# A nanobody against the helical face of an Aeromicrobium DUF4439 protein

An arginine stood out from a patch of mostly small, nonpolar side chains on the target, a DUF4439 domain-containing protein from Aeromicrobium. The binder, a 120-residue nanobody, lay across that patch.

Target sequence: MNESEALRWRIWLELELEAVWLYPVIGARFDALHAAATAAHEEHSDLRDALVSVLADADIEPPGPLVSYEVGDLDSVEDAQDVAAGLEQRLCASIAALTGEVDGEERERVVRELRATAVRAASWGAAPQPFPGLG

Starting binder: QLQLVETGGGLVKPGGSLRLSCVVSGFSISTAWYAWVRQAPGKELEWVSDINQAGSSIYYADSVKGRFTISTDNAKNTLYLQMSSLKPEDTAVYYCARIVVGPNDYDSYWGQGTQVTVSS

Backbone model:
């Protein structure tokens, strides 16, 4: 694994760690979002564990979580949806960049996760509306 | 300003065919990844198919392989989904999406959707 690829795996894991922190906060603050936030937290926890294993197998020290993250306003359901959708879009960008560094079966797995993440981003902010994020 | 407008939905009998179109304005279709994503009643969004700007990389979900064909017409800035051998489980709102990926950039843009209903 070269330095460019390793950087992309680490950036993805850092964002997964942020997601693992974020979704319990959303679920605890907003009853209406509790089920969706719980599901997202479980998915991101699985991804975090998988990415830790990828880096460990390459003898690369995985980054650890921060104590907290600066995510913007979480004062309303709409704020929480915007924050979650934004994080999922940042995840999409990170995963998309990694597709340029990997090939074969690994690339197919990474692209599958990109599709899943894009769907999750849409579900949090891009429900069937023109220009997700209400442009 | 970017707009994606889906057309070509409608009611069709099982075994029938439809061609969905997505007209993209404000950008050249040849500069991005394009996707079809659907949502059946009461279900989550499902990624159906995508195509890169060069037409050299195409994906189909297992549920539609062999029945659906994605294509582009760059001269018309239009994305297509040719659907054949339609089944009741293909009933959904179909959205086109434009996905822009750059060195430090990722944006997704979605159309309003077009309804496809497969029913006897």
């Amino acid at each position: 694994m070269n330095e460019s690829e390793a950087l992309r795996w680490r950036i993805w894991l850092e964002l997964e760690l942020e997601a693992v922190w974020l979704y319990p906060v959303i679920g605890a603050r907003f009853d209406a979002l509790h089920a969706a936030a719980t599901a997202a937290h479980e998915e991101h926890s699985d991804l975090r564990d998988a990415l830790v294993s990828v880096l460990a197998d390459a003898d690369i020290e995985p980054p650890g979580p921060l104590v907290s993250y600066e995510v913007g306003d979480l004062d309303s359901v709409e704020d929480a949806q915007d924050v979650a959708a934004g994080l999922e879009q940042r995840l999409c960008a990170s995963i998309a960049a990694l597709t340029g560094e990997v090939d074969g079966e690994e690339r197919e797995r990474v692209v599958r996760e990109l599709r899943a993440t894009a769907v999750r981003a849409a579900s949090w902010g891009a429900a069937p509306q023109p220009f997700p994020g209400l442009g | 300003q970017l707009q994606l407008v889906e057309t070509g939905g409608g009611l069709v009998k099982p075994g029938g065919s439809l061609r969905l179109s997505c007209v993209v304005s404000g950008f050249s279709i040849s500069t991005a990844w394009y996707a079809w994503v659907r949502q059946a009643p009461g279900k989550e969004l499902e990624w159906v198919s995508d195509i890169n700007q060069a037409g050299s990389s195409i994906y189909y979900a297992d549920s539609v392989k062999g029945r659906f064909t994605i294509s582009t017409d760059n001269a018309k800035n239009t994305l297509y989904l040719q659907m054949s051998s339609l089944k009741p489980e293909d009933t959904a709102v179909y959205y086109c999406a434009r996905i822009v990926v750059g060195p430090n950039d990722y944006d997704s843009y979605w159309g309003q959707g077009t309804q496809v209903t497969v029913s006897s």

Numbering is sequential along each chain and follows no antibody scheme. All structures and effects came from computing and comparing predicted complexes, and none was measured.

That arginine, the target's Arg115, formed a salt bridge with binder Asp50 and lay against binder Trp47 and Tyr59. The binder's CDR3 loop covered the target's Cys92, Ala93 and Ala96, while its framework reached the target's Ala118, Ala122, Pro128 and Pro130.

## The binder's loops and the target's arginines

Trial 1 changed the binder's glycine 55 to glutamate, at a CDR2 position with no steady target contact. After this change, the binder was predicted to hold the target more tightly than the starting design did. Glu55 formed a salt bridge with target Arg107, and binder Trp33 settled against target Val111 and Leu114. The acid probably helped by reaching a charge that glycine could not, and this variant became the running best.

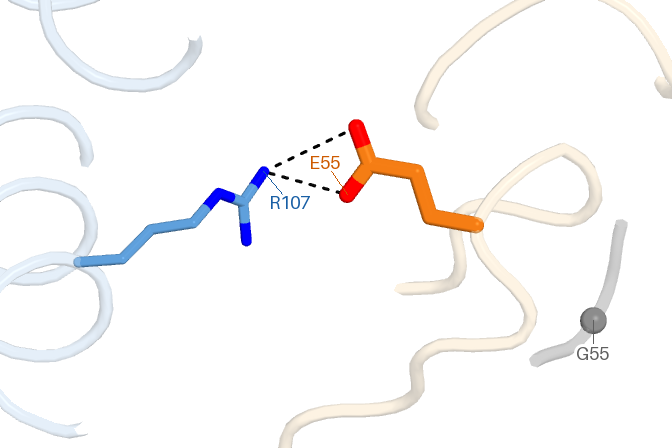
Glycine 55 to glutamate beside target Arg107, with the old binder laid onto the new pose (old residue gray, new side chain orange, target residues blue). Here and below, any dashes link polar atoms that lie close in one sampled model; the discussion ignores those that don't recur across predictions.

Trial 2 changed tryptophan 33 to leucine in CDR1 and serine 108 to lysine in CDR3. Trp33 had rested on target Val111 and Leu114, and Ser108 had grazed target Gln89. With both changes present, the predicted hold loosened greatly. No reliable pose emerged, and the pair was dropped. Losing the broad indole ring may have mattered, but its effect could not be separated from the lysine's.

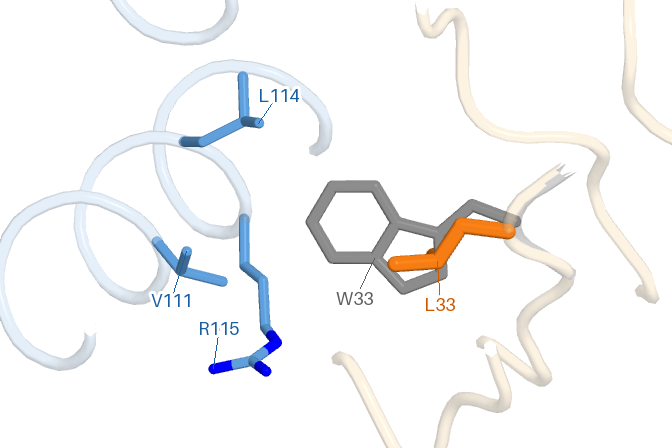
Tryptophan 33 to leucine, laid onto the earlier pose, near target Val111, Leu114 and Arg115.

Trial 3 changed aspartate 50 to tyrosine in CDR2 and tyrosine 106 to lysine in CDR3. Asp50 had paired with target Arg115, and Tyr106 had covered target Cys92 and Ala93. With the running best as the baseline, the changes sharply lowered predicted affinity. The binder could not be placed with confidence, and neither change was kept. Removing a salt bridge and putting a charge over a nonpolar patch were both plausible causes.

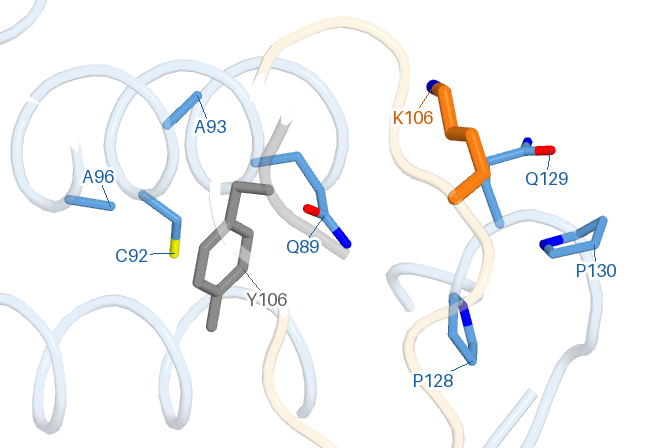
Tyrosine 106 to lysine, laid onto the earlier pose, near target residues including Cys92, Ala93 and Ala96.

## CDR3 and the alanine-rich patch

Trial 4 changed tyrosine 34 to valine in CDR1 and isoleucine 99 to phenylalanine in CDR3. Neither old residue had touched the target consistently. Where both changes were made, modelled affinity climbed, and they entered the running best. Phe99 brushed target Ala118, while Val34 made no steady contact. The pose shifted, bringing binder Leu45 onto target Pro128 and taking binder Trp33 off target Val111. Better seating may have explained the gain, but neither change could be credited alone.

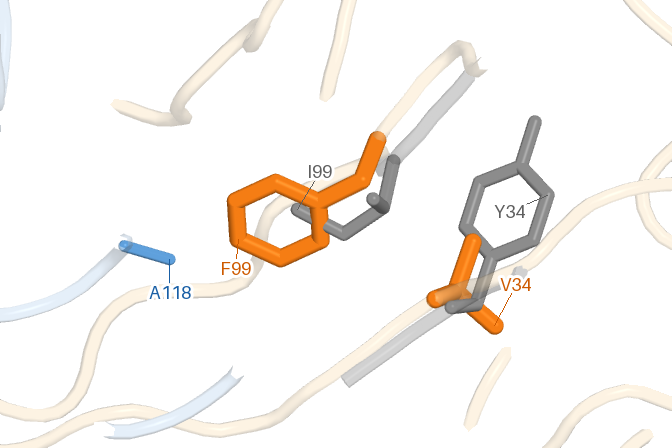
Isoleucine 99 to phenylalanine and tyrosine 34 to valine, with target Ala118.

Trial 5 changed the binder's tyrosine 106 to phenylalanine, removing the hydroxyl from the ring over target Cys92 and Ala93. Computed affinity following this change turned out essentially unchanged, so the running best stood. Phe106 kept those contacts and added target Leu114 and Ala118, but the binder moved, and its Leu45 and Trp110 left target Pro128. The gains and losses may have cancelled.

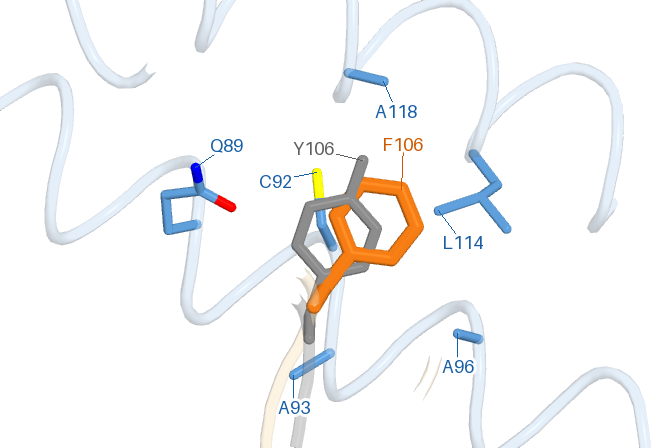
Tyrosine 106 to phenylalanine among target Gln89, Cys92, Ala93, Ala96, Leu114 and Ala118.

Trial 6 combined valine 34 to isoleucine with tyrosine 106 to phenylalanine. Binder Val34 had no steady partner, and Tyr106 still lay on target Cys92 and Ala93. This variant was predicted to bind more tightly than the running best, and replaced it. Phe106 again reached target Leu114 and Ala118, and binder Leu45 left target Pro128. Only Ile34 distinguished this design from trial 5, so it made the difference alongside Phe106. Lacking steady target contact, it perhaps acted through the nanobody's internal packing.

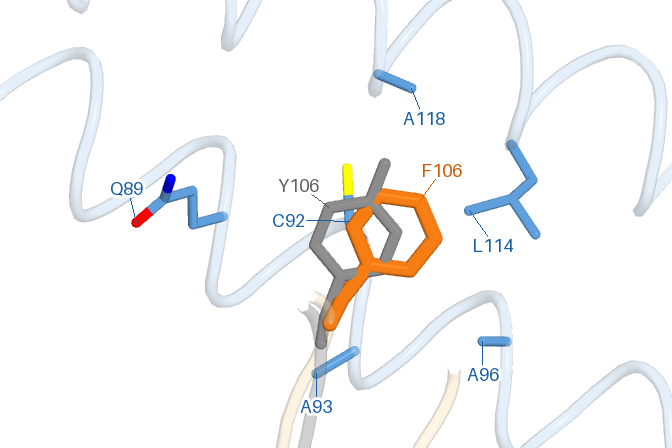
Tyrosine 106 to phenylalanine in trial 6, with target residues including Cys92, Leu114 and Ala118.

## Arg115 and the adjoining nonpolar surface

Trial 7 changed tyrosine 59 to histidine in CDR2 and phenylalanine 106 to tyrosine in CDR3. Tyr59 had leaned on target Arg115, and Phe106 on target Cys92, Ala93, Leu114 and Ala118. After these changes, the modelled binder held on more loosely than the running best, and both were discarded. In a shifted pose, His59 still met Arg115, while Tyr106 traded Leu114 and Ala118 for target Gln89. Either the smaller ring at 59 or the lost nonpolar packing could have been responsible.

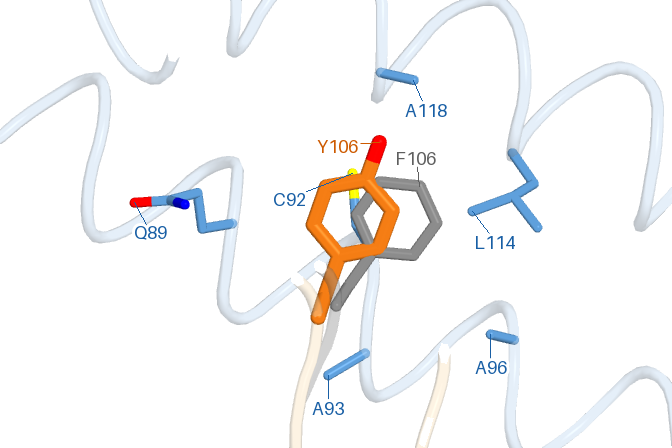
Phenylalanine 106 to tyrosine, with target Gln89, Cys92, Ala93, Ala96, Leu114 and Ala118.

Trial 8 changed phenylalanine 99 to tryptophan and valine 101 to phenylalanine, both in CDR3. Phe99 had skimmed target Ala118, and Val101 had sat on target Ala96. With the larger residues present, the predicted hold loosened, and they were not kept. Trp99 met target Arg115 and Ala118, and Phe101 met target Cys92, Ala96 and Leu114. As the binder moved, its Trp33 regained target Val111, but its Trp47 lost target Val119 and its Phe106 lost Leu114. The added bulk may have displaced useful packing.

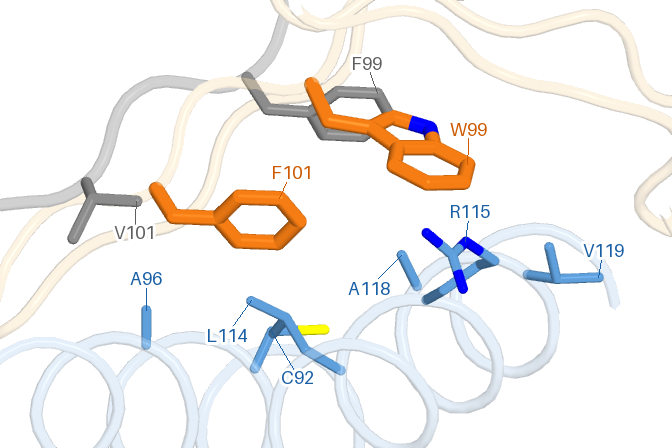
Valine 101 to phenylalanine and phenylalanine 99 to tryptophan, near target residues including Ala96, Leu114, Arg115 and Ala118.

Trial 9 changed the binder's tyrosine 59 to leucine, replacing the ring against target Arg115. Relative to the running best, this greatly lowered computed affinity, and it was dropped. Leu59 still touched Arg115, but the pose shifted and binder Phe106 lost target Leu114. A purely aliphatic side chain was probably a poor partner for the arginine's charge.

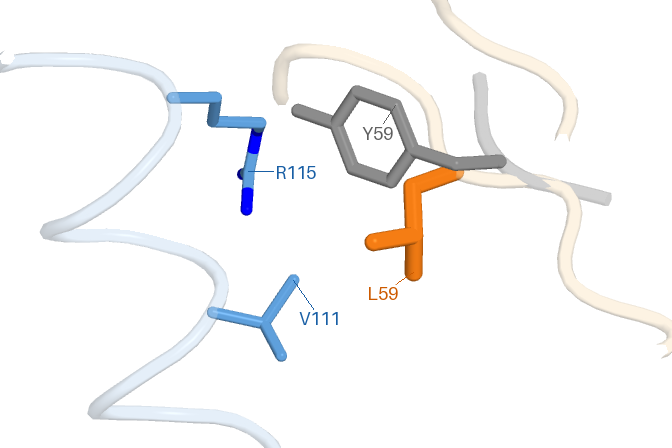
Tyrosine 59 to leucine beside target Val111 and Arg115.

Trial 10 changed only valine 101 to phenylalanine, where the binder rested on target Ala96. Where this change was made, predicted affinity was roughly preserved, and Val101 stayed. The pose shifted, but the ring contacted just Ala96, apparently gaining nothing from its size. This suggested that the loss in trial 8 came from Trp99, alone or together with Phe101.

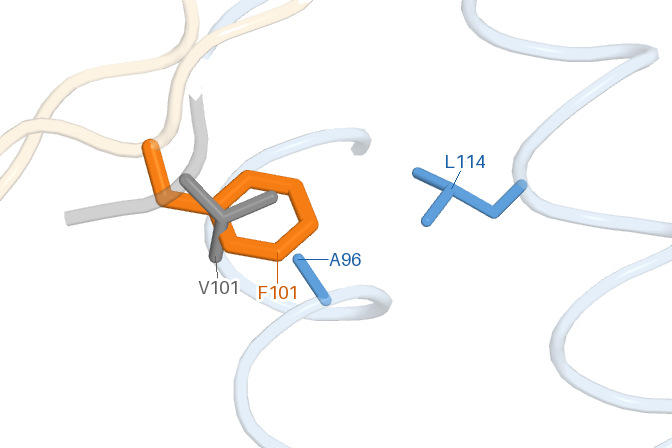
Valine 101 to phenylalanine near target Ala96 and Leu114.

Trial 11 changed the binder's phenylalanine 106 to glutamate, over target Cys92, Ala93, Leu114 and Ala118. Modelled affinity following this change turned out far lower, so Phe106 stayed. Glu106 found no steady partner. In the shifted pose, binder Val101 left target Ala96, although binder Trp33, Val100 and Pro103 picked up target Val111, Ala93 and Ala97, respectively. The nonpolar patch probably offered nothing to repay stripping water from a carboxylate.

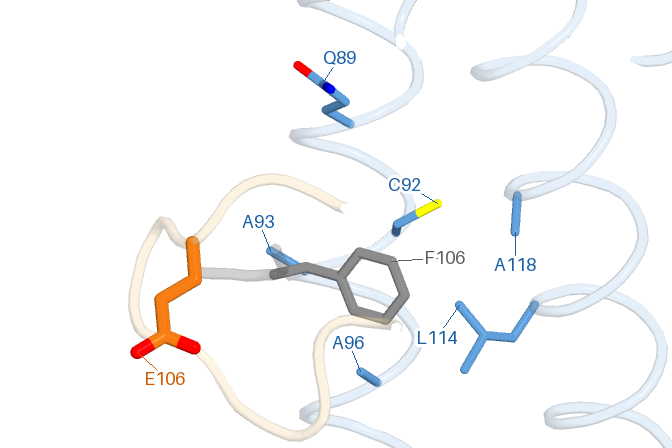
Phenylalanine 106 to glutamate, with target residues including Cys92, Ala93, Leu114 and Ala118.

Trial 12 changed the binder's tyrosine 59 to aspartate, again replacing the ring on target Arg115. The aspartate variant was predicted to bind more tightly than the running best, and was carried forward. Asp59 joined Asp50 in salt-bridging Arg115. The binder resettled, with its Trp33 gaining target Val111 and Arg115, its Val37 replacing Trp47 on target Val119, and its Phe106 leaving target Ala93. Charge pairing seemed to suit the arginine better than an aromatic ring, and much better than leucine.

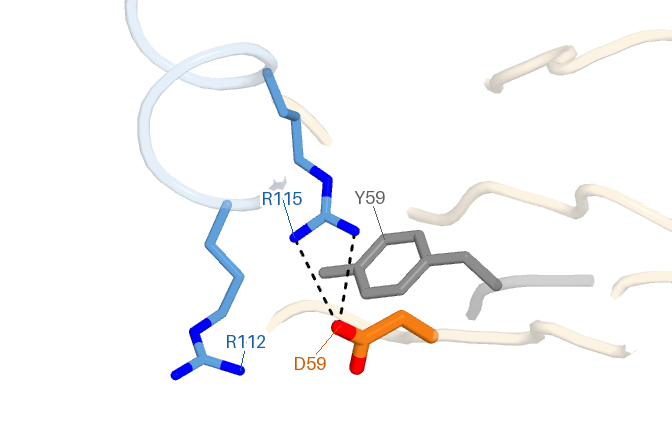
Tyrosine 59 to aspartate beside target Arg112 and Arg115.

## The rim of the interface

Trial 13 changed asparagine 104 to aspartate in CDR3, where the amide had hydrogen-bonded to target Arg8. After this change, the binder was expected to hold on about as tightly as the running best, which was retained. Asp104 made a salt bridge with Arg8, and binder Trp110 gained target Pro128. The charge pair may have been worth little more than the hydrogen bond it replaced.

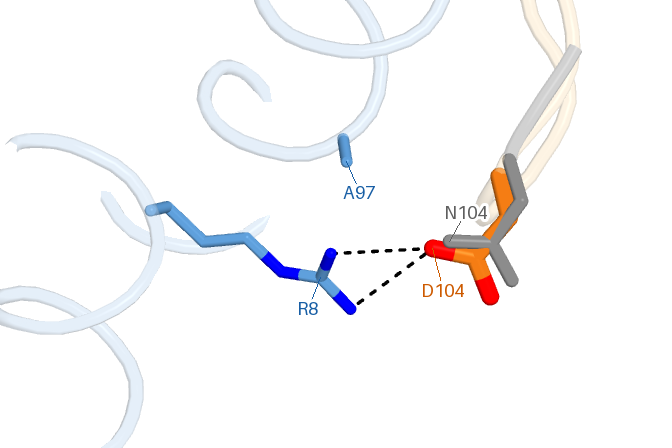
Asparagine 104 to aspartate near target Arg8 and Ala97.

Trial 14 changed tyrosine 109 to leucine, at a CDR3 position without steady target contact. With leucine present, the computed hold loosened, and Tyr109 stayed. Leu109 touched target Gln129, but binder Asn104 lost its hydrogen bond to target Arg8. The tyrosine may have been supporting the shape of the loop.

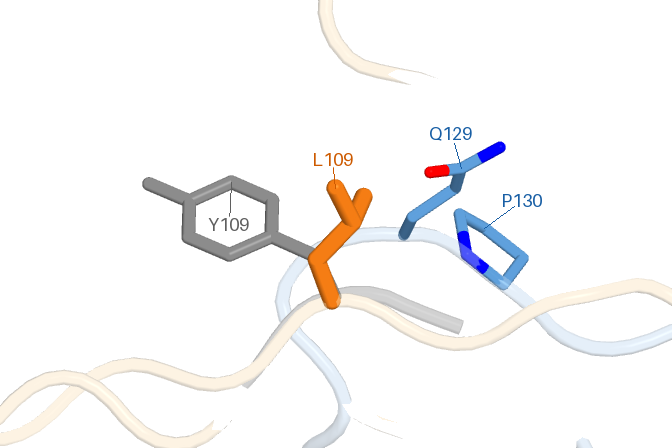
Tyrosine 109 to leucine near target Gln129 and Pro130.

Trial 15 changed threonine 31 to serine in CDR1, where the threonine had no consistent target partner. Against the running best, the change kept predicted affinity near baseline and was not adopted. Ser31 made no steady contact either, so the missing methyl group probably mattered little.

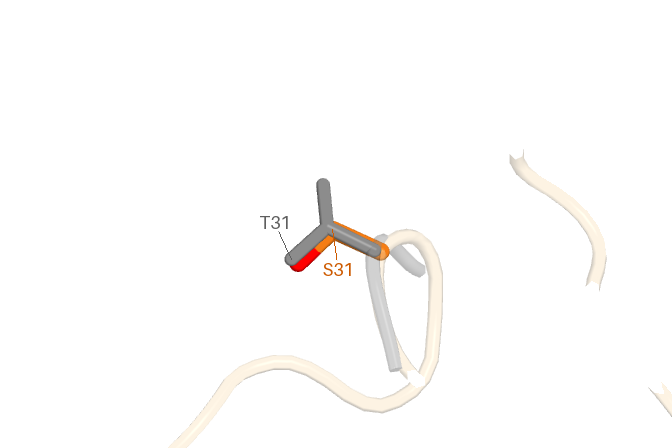
Threonine 31 to serine, with no target residue close enough to be drawn.

Trial 16 changed glycine 102 to glutamate and tyrosine 109 to tryptophan in CDR3. Gly102 had lightly touched target Ala96, and Tyr109 had no steady partner. Where both changes were made, modelled affinity fell steeply, and the pair was dropped. Neither new residue engaged the target steadily, and binder Leu45 moved from target Ser123 to Val119. These contacts did not explain so large a loss, though either change might have strained the loop.

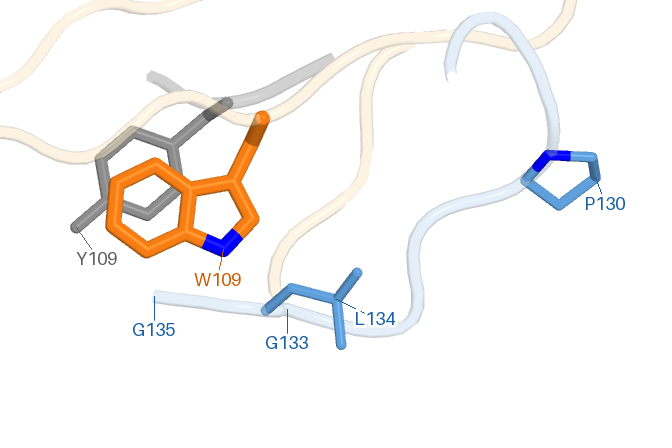
Tyrosine 109 to tryptophan near target Pro130, Gly133, Leu134 and Gly135.

Trial 17 changed aspartate 105 to threonine, at a CDR3 position that had grazed target Ala93 and Ala96. Predicted affinity following this change turned out about the same, and Asp105 stayed. Thr105 brushed only Ala96, suggesting that the interface depended little on this charge.

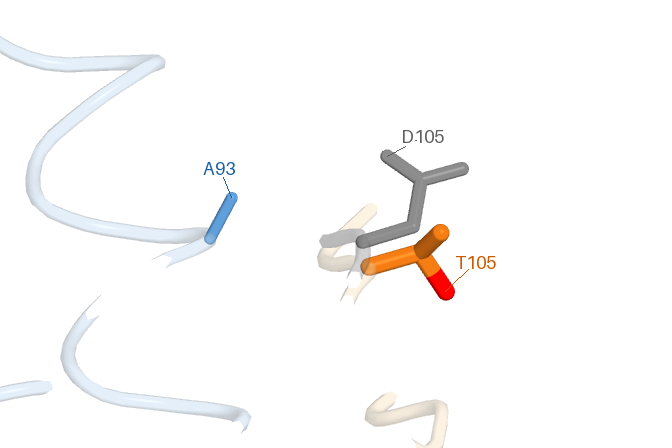
Aspartate 105 to threonine near target Ala93.

## The whole interface

The best design overall came from trial 12 and was predicted to bind far better than the start. It carried tyrosine 34 to isoleucine, glycine 55 to glutamate, tyrosine 59 to aspartate, isoleucine 99 to phenylalanine and tyrosine 106 to phenylalanine.

Final binder: QLQLVETGGGLVKPGGSLRLSCVVSGFSISTAWIAWVRQAPGKELEWVSDINQAESSIDYADSVKGRFTISTDNAKNTLYLQMSSLKPEDTAVYYCARFVVGPNDFDSYWGQGTQVTVSS

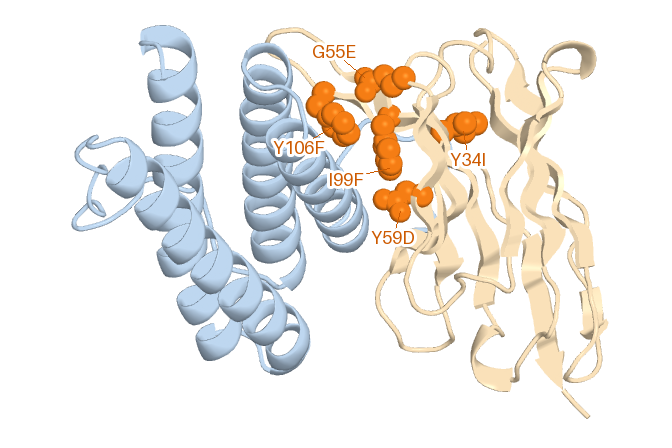
The final complex, with the target pale blue, the binder pale orange and the side chains that differ from the start as orange spheres.

The predictions favored acidic side chains facing the target's Arg107 and Arg115, with binder Glu55 on the former and Asp50 and Asp59 on the latter. At target Arg8, a neutral hydrogen bond from binder Asn104 served about as well as a salt bridge.

Over the nonpolar helical surface, they favored an aromatic ring at binder position 106, where phenylalanine covered target Cys92, Ala96, Leu114 and Ala118 while its backbone hydrogen-bonded to target Gln89. Around it, binder Phe99 met target Ala118, Val101 sufficed on target Ala96, and Trp33 spanned target Val111, Leu114 and Arg115. The framework's Val37, Leu45, Trp110 and Gln112 extended the packing across target Val119, Ala122, Ser123 and Phe131, but were never varied. Binder Ile34 and Tyr109 were preferred despite lacking steady target contact.

The predictions disfavored a charge at binder position 106, leucine at 59 or 109, and enlarging 99 and 101 together. Replacements of binder Trp33, Asp50, Gly102 or Ser108 appeared only in pairs of changes that fared far worse, so they warrant caution, although their separate costs remained unknown.